Side-chain swaps in a minibinder against a cyclophilin TM1367-like protein

The binder covered a surface where a short, alanine-rich helix lies beside an exposed strand, with proline-bearing loops at the edges. This surface belongs to a cyclophilin TM1367-like domain-containing protein from Rhodocyclales, and the sequence used may be one domain of it. All structures and binding outcomes described here were computational predictions, and none was measured.

Target: MDTRSTAMRIRIAWDHGEVFARLDDTPGARAMLAALPLQSTAASRGEEVVLSVPLRVRAGGKTRDDLEPGTVCYWPAGASIALPFGSSAVHHDSGCQVLGRLEDDPRLLRQVRSGHLLTVTLA

Starting binder, 73 residues: NILLLNFLKKLLEELEEYKKNPKEKEKDGKVIIDMKVKDDDEDKNVTFIIPKKDSEKLIKKLEKKIKELEKQQ

Predicted complex (target, then binder):
């Protein structure tokens, strides 16, 4: 039986839009889903959006420093989810863990400004 | 997703065990939960570090999600 048809999908929404993401079925992604639903104030810097998660999770695994736009990643040191949407947002030097990918055009995240409230829910 | 459901159930069990003996899992106002989970035939460790004040809220979120997932079978 292929359980991918029940893929772990989340909705990330702000007052002017929304995007959906499909998460990998990894211990880190499962841990993040445990924290949902959540609301967090966005920090927008360069070409990425960052939102705090109210708990810290250490799940091991490979960290990456070459994140493509549209990646959904977790940054344990900052207890945050990072959502790069352009090329200049690829530098998370110390432990950005890939959770999955956006289903939508990552450039939609340009609409998110620092201070916007983001709501994250299991879709 | 049976893996997600089992993961959430195990975390809930750990939090309920914390409630029975709070001092054993607390450090500096945080609840520390270590879980051993399976990932592609390997055992992996997941550590949650949860502010004490948020532990009851997390329990309720977990209960609701577990019930919803069980309805989906």

In the starting model, the binder's first helix laid L4, F7 and L8 against the target helix around R30 to A34. V37 and D39, on its first strand, met target P27. Its second strand paired with target R56 and R58 through the backbones of I49 and T47, while V46 and F48 added side-chain contacts. Its second helix brought L58, K61, L62 and K65 to target A34 through P37 and L55. Each mutant carried two swaps in the binder and was compared with the current lead, initially the starting design.

1. The N1S and N45T mutant ranked higher and became the current lead. N1, at the binder's tip, had grazed target T6, M8 and D25, and serine grazed A7 and D25. On the second strand, T45 stayed as loosely associated with target R58 and A59 as asparagine had been. Threonine generally suits strands, which may have helped, but these faint contacts did not explain the gain.

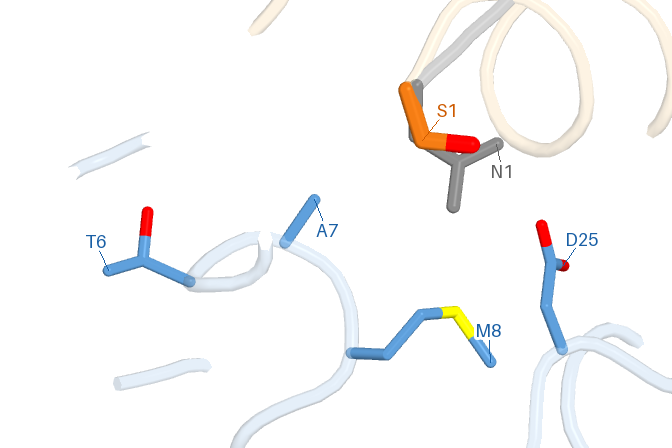
N1S beside target T6, A7, M8 and D25, with the old side chain gray, the new one orange and target residues blue. Dashes in these pictures mark polar contacts in a single prediction; a bond that most other predictions lack is treated as absent in the text.

2. V37Y with K44V ranked far lower. On the first strand, tyrosine kept the valine's contact with target P27 and added a hydrogen bond to R30. V44 also reached P27, whereas the lysine had made no lasting contact, and binder F48 picked up target A34. The added contacts left the drop unexplained.

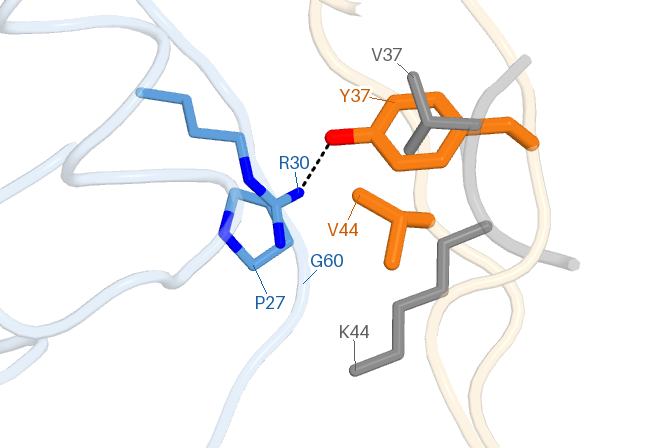
V37Y and K44V with target P27, R30 and G60.

3. Combining E24P and K61H gave a much lower rank. Loop position 24 stayed off the target. K61 had rested against target P37 and hydrogen-bonded to the backbones of A35 and P37, whereas histidine bonded to those of A34 and L36. Binder F48 gained target L55, but L62 and K65 both lost A34. The shorter histidine may have unsettled the second helix, although proline could also have strained the fold.

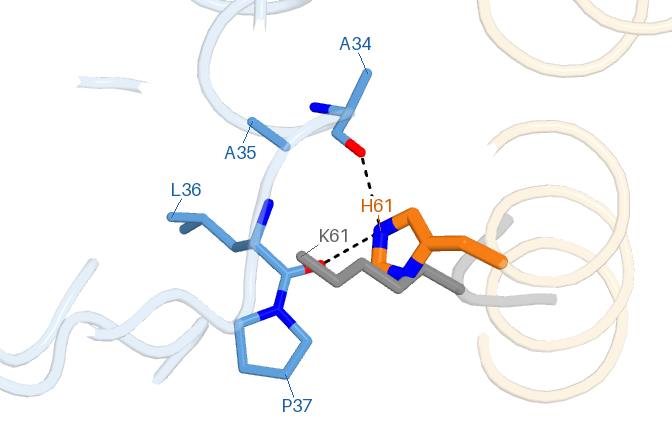
K61H with target A34, A35, L36 and P37.

4. L58K together with K61H also ranked far lower. L58 had made a nonpolar contact with target L55, but the lysine instead hydrogen-bonded to the backbone of A34, A35 and L36. H61 touched P37 without the former hydrogen bonds. The binder shifted: T45 replaced T47 in pairing with target R58, F48 left V57, V46 moved from A59 to A31, and F7 reached A34. The new polar bonds apparently did not compensate for the altered strand pairing.

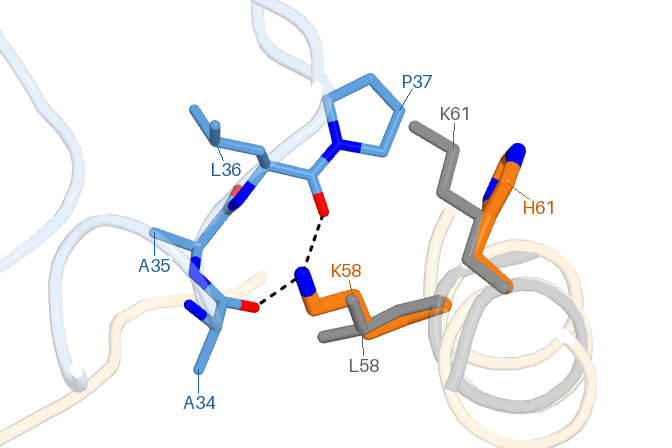
L58K and K61H with target A34, A35, L36 and P37, the old binder laid onto the new pose.

5. The mutant carrying D39L and T47K ranked well below the lead. Leucine touched target P27 as aspartate had, and K47 retained the backbone bond to R58 while adding side-chain contact. Binder V46 gained target P27, I49 gained R58 and K65 bonded to the L33 backbone. However, binder L4, F7 and V37 lost target R30, A31 and P27, respectively. A looser first helix, or lysine's positive charge beside an arginine, could have been responsible.

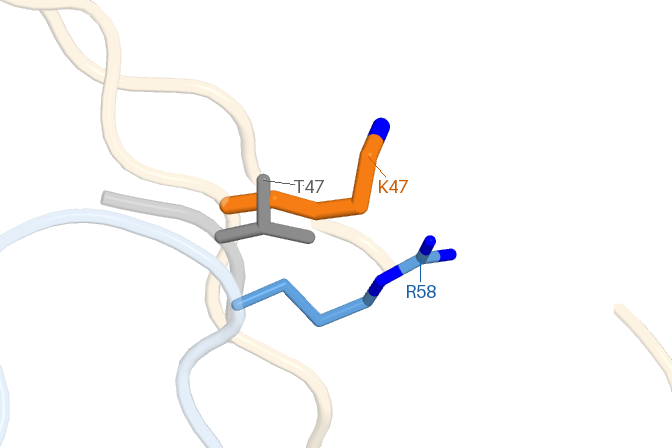
T47K beside target R58.

6. With L4I and L58V, the rank fell sharply. In the lead, L4 nestled among target A7, M8, R30 and L33, and isoleucine kept only M8 and L33. V58 scarcely reached target L55. Binder K61 lost its bond to A35 and its nonpolar contact with P37, and L62 left A34, although V46 gained P27 and F48 gained L55. Both replacements branch close to the backbone, which probably cost reach and suited the helices less well than leucine.

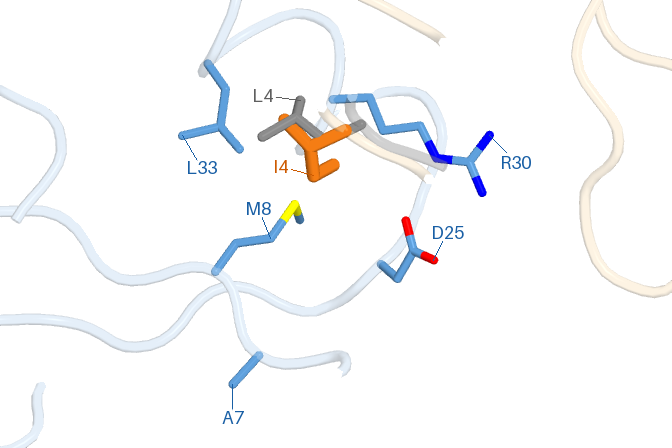
L4I with target A7, M8, D25, R30 and L33.

7. L4D plus F7N ranked much lower. The binder could no longer be placed reliably, so no new contacts could be assigned. L4 had covered the patch around target M8 and L33, and F7 had lain across R30 and A31. Short polar side chains at both positions presumably removed much of the first helix's hydrophobic face.

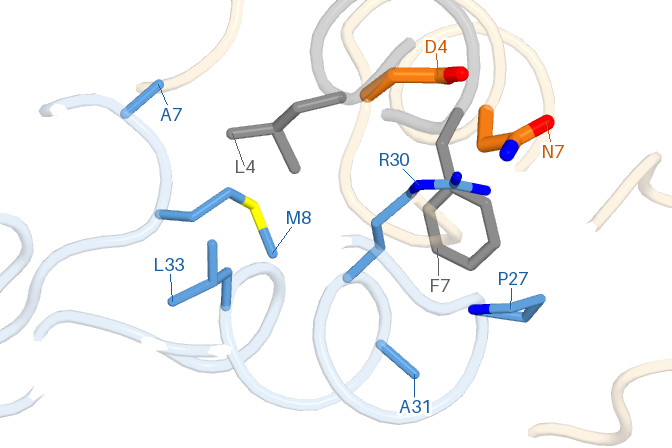
L4D and F7N laid onto the earlier design's pose, with target A7, M8, P27, R30, A31 and L33.

8. The F48M and K65L mutant ranked lower. F48 had bridged target A31 and V57, and methionine kept A31 but traded V57 for L55. Leucine, which has no side-chain donor, gave up the hydrogen bonds of K65 to the A34 and L36 backbone and only brushed L33 and L122. Binder V46 gained target P27. Either the missing ring or the missing amine could have caused the decline.

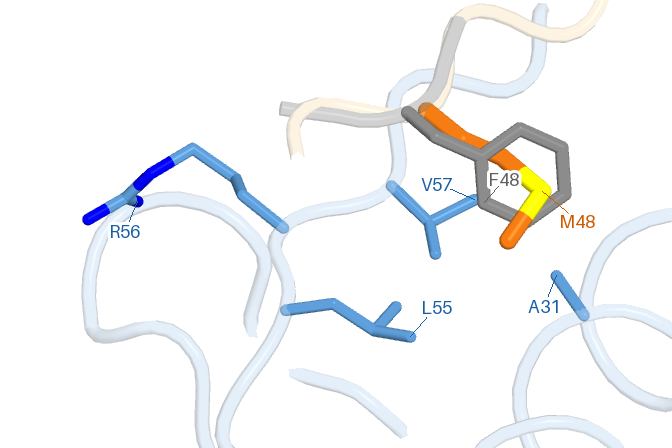
F48M with target A31, L55, R56 and V57.

9. V46Q and T47I, neighbors on the second strand, together ranked far lower. Glutamine left the valine's partner, target A59, for P27 and V57. Isoleucine preserved the backbone bond to R58 and also leaned against that residue. Binder K38 gained a bond from its backbone to target R30, and F48 reached L55. A polar amide among nonpolar neighbors may have been costly, but the contacts offered no firm explanation.

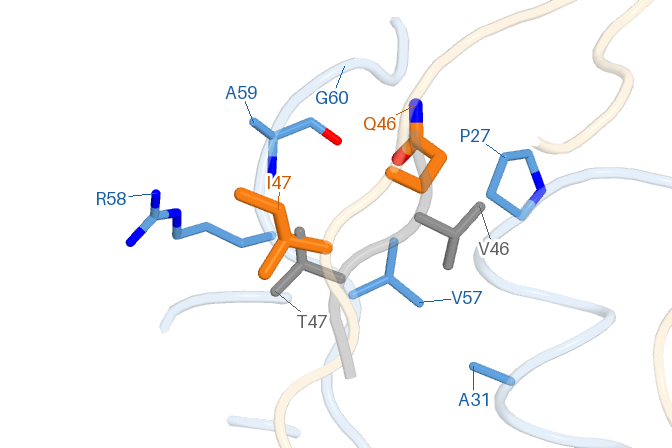
V46Q and T47I with target P27, A31, V57, R58, A59 and G60.

10. Pairing I50S with K65S lowered the rank greatly. I50, on the second strand, had only skimmed target L55, and serine made no persistent contact. S65 lay loosely near target L36 and L122, without the lysine's contact with A34 or its hydrogen bonds. Binder V46 gained target P27. Serine was probably too short to replace the lysine, and losing I50 may also have weakened the binder's own core.

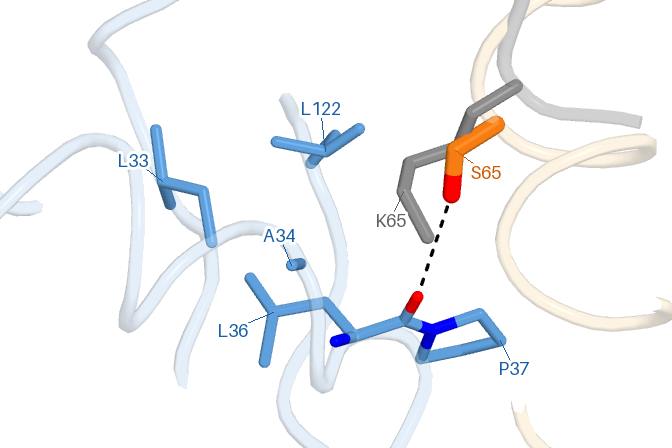
K65S with target L33, A34, L36, P37 and L122.

11. F48E with I49W fell far down the ranking. The prediction gave no dependable binding arrangement. Previously, F48 had sat between target A31 and V57, while I49 had both lain against R56 and paired with its backbone. A carboxylate in that nonpolar site was a likely cause, though the bulky tryptophan could have contributed.

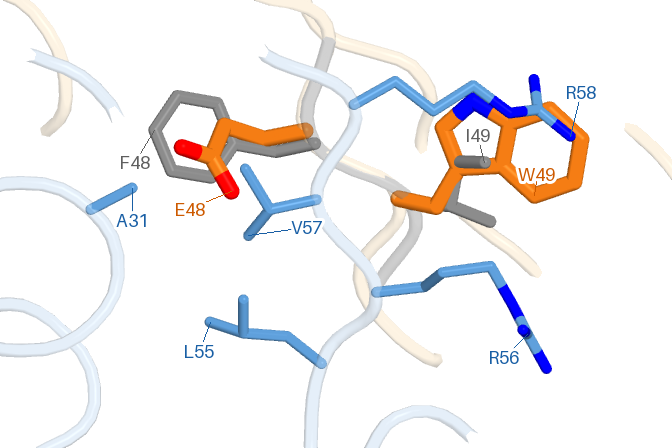
F48E and I49W laid onto the earlier design's pose, with target A31, L55, R56, V57 and R58.

12. The F48D and L58V mutant likewise ranked far lower. Its position on the target was again uncertain. The swaps put a charge where F48 had met target A31 and V57, and shortened the side chain that had met L55. Both mutants with an acid at position 48 lacked a reliable placement, whereas the methionine mutant kept one, suggesting that this site needs a nonpolar residue.

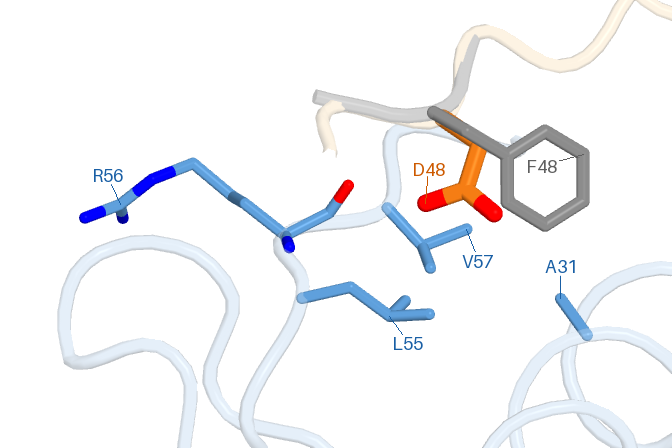
F48D laid onto the earlier design's pose, with target A31, L55, R56 and V57.

13. L8F with E68I ranked higher, and this mutant replaced the current lead. On the first helix, L8 had touched target A34, and phenylalanine covered both L33 and A34. Position 68, on the second helix, had no sustained target contact before or after. Broader nonpolar coverage by the ring was a plausible source of the gain, although an effect of I68 on the fold could not be excluded.

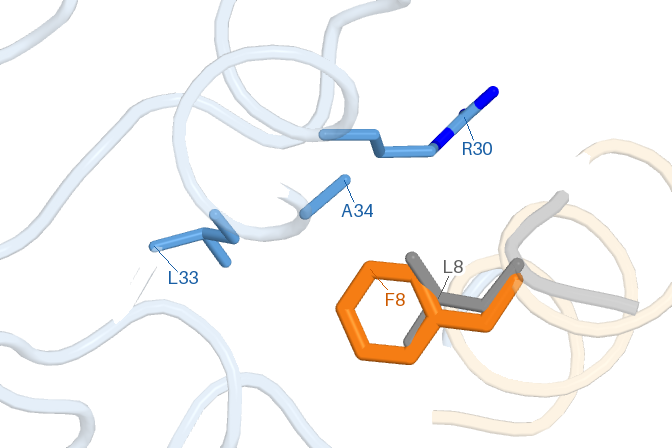
L8F with target R30, L33 and A34.

14. L4M and K65L ranked far below this new lead. Methionine retained target M8, R30 and L33 but lost A7. L65 rested on L33, giving up the lysine's contacts with A34 and L122 and its bonds to the A34 and L36 backbone. Binder F8, V46 and L58 gained target R30, P27 and A34, respectively, while F7 lost A31, K61 slipped off P37 and L62 lost A34. As with the earlier K65 swaps, the lost hydrogen bonds probably mattered.

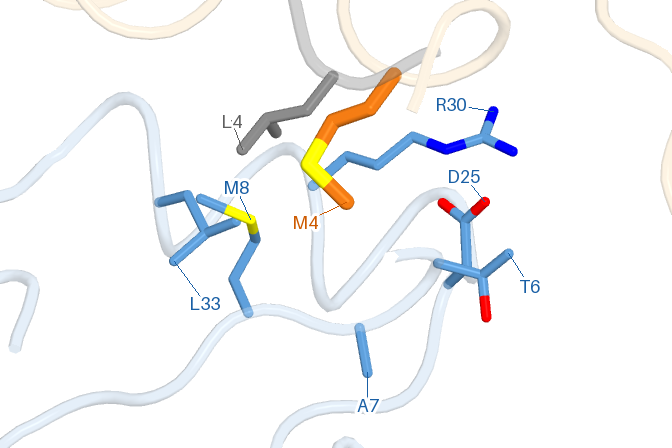
L4M with target T6, A7, M8, D25, R30 and L33.

15. The L3H and L4E mutant ranked lower. On the first helix, histidine kept the leucine's contact with target R30 and added a hydrogen bond to D25. Glutamate still touched M8 and L33 but lost A7 and R30. The binder thus accommodated a charge here, perhaps helped by the new bond, although it appeared to cover the patch less well than with leucine.

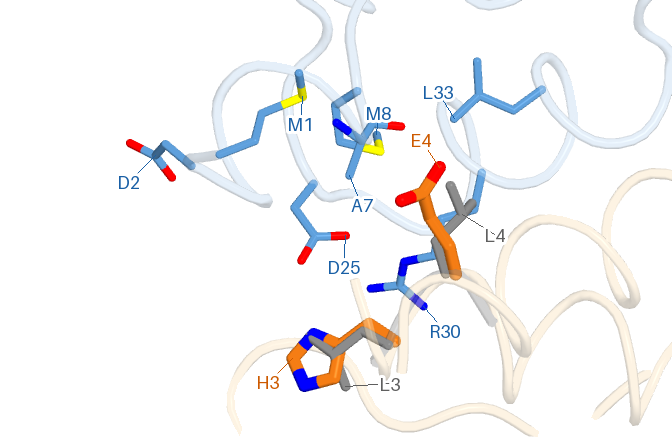
L4E and L3H with target M1, D2, A7, M8, D25, R30 and L33.

16. L11I combined with D39M ranked much lower. Position 11, on the first helix, remained at the fringe of target A34, and methionine touched P27 as aspartate had. Binder V46 gained target P27 and I49 gained R58, but L4 lost A7, M8 and R30. L4 had also lost R30 in the D39L mutant, hinting that D39 helped position the binder, though neither swap was tested alone.

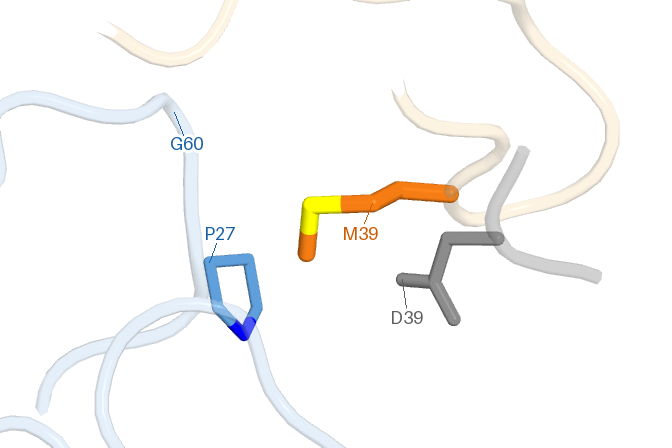
D39M with target P27 and G60.

The best design overall was mutant 13, which carried N1S, N45T, L8F and E68I. It ranked far higher than the starting design, and its interface was predicted with confidence.

Final binder: SILLLNFFKKLLEELEEYKKNPKEKEKDGKVIIDMKVKDDDEDKTVTFIIPKKDSEKLIKKLEKKIKILEKQQ

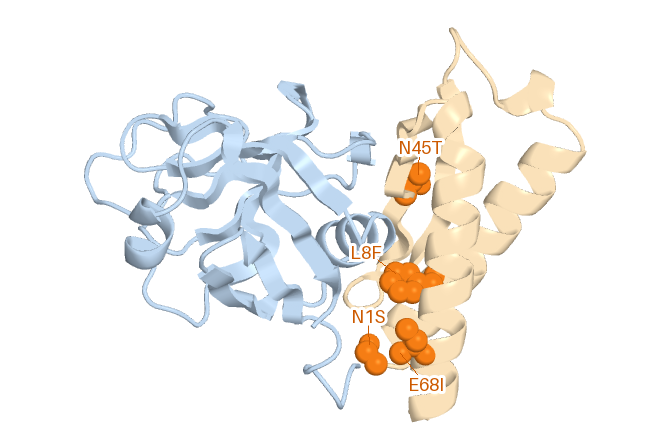
The whole final complex, with the target pale blue, the binder pale orange and side chains that differ from the start as orange spheres.

Because swaps came in pairs, preferences at single positions remain inferences. The predictions favored a hydrophobic first helix, with leucine at position 4 against target A7, M8, R30 and L33, and aromatic rings at 7 and 8 over R30, A31, L33 and A34. They favored a second strand paired to target R58 and R56 through T47 and I49, with a small nonpolar V46 by A59 and phenylalanine at 48 between A31 and V57. On the second helix, the preferred arrangement had L58 and L62 against target L55 and A34, and long lysines at 61 and 65 donating hydrogen bonds to the backbone from A34 to P37. Beside target P27, V37 and D39 were best retained.

The predictions disfavored acids at position 48, short polar residues at 4 and 7, replacement of either lysine, and a shorter or charged side chain at 58. Extra contacts around target P27 or R58 did not by themselves improve predicted binding. The favored designs preserved the strand pairing and the hold of both helices, and the best also extended nonpolar cover over target L33 and A34.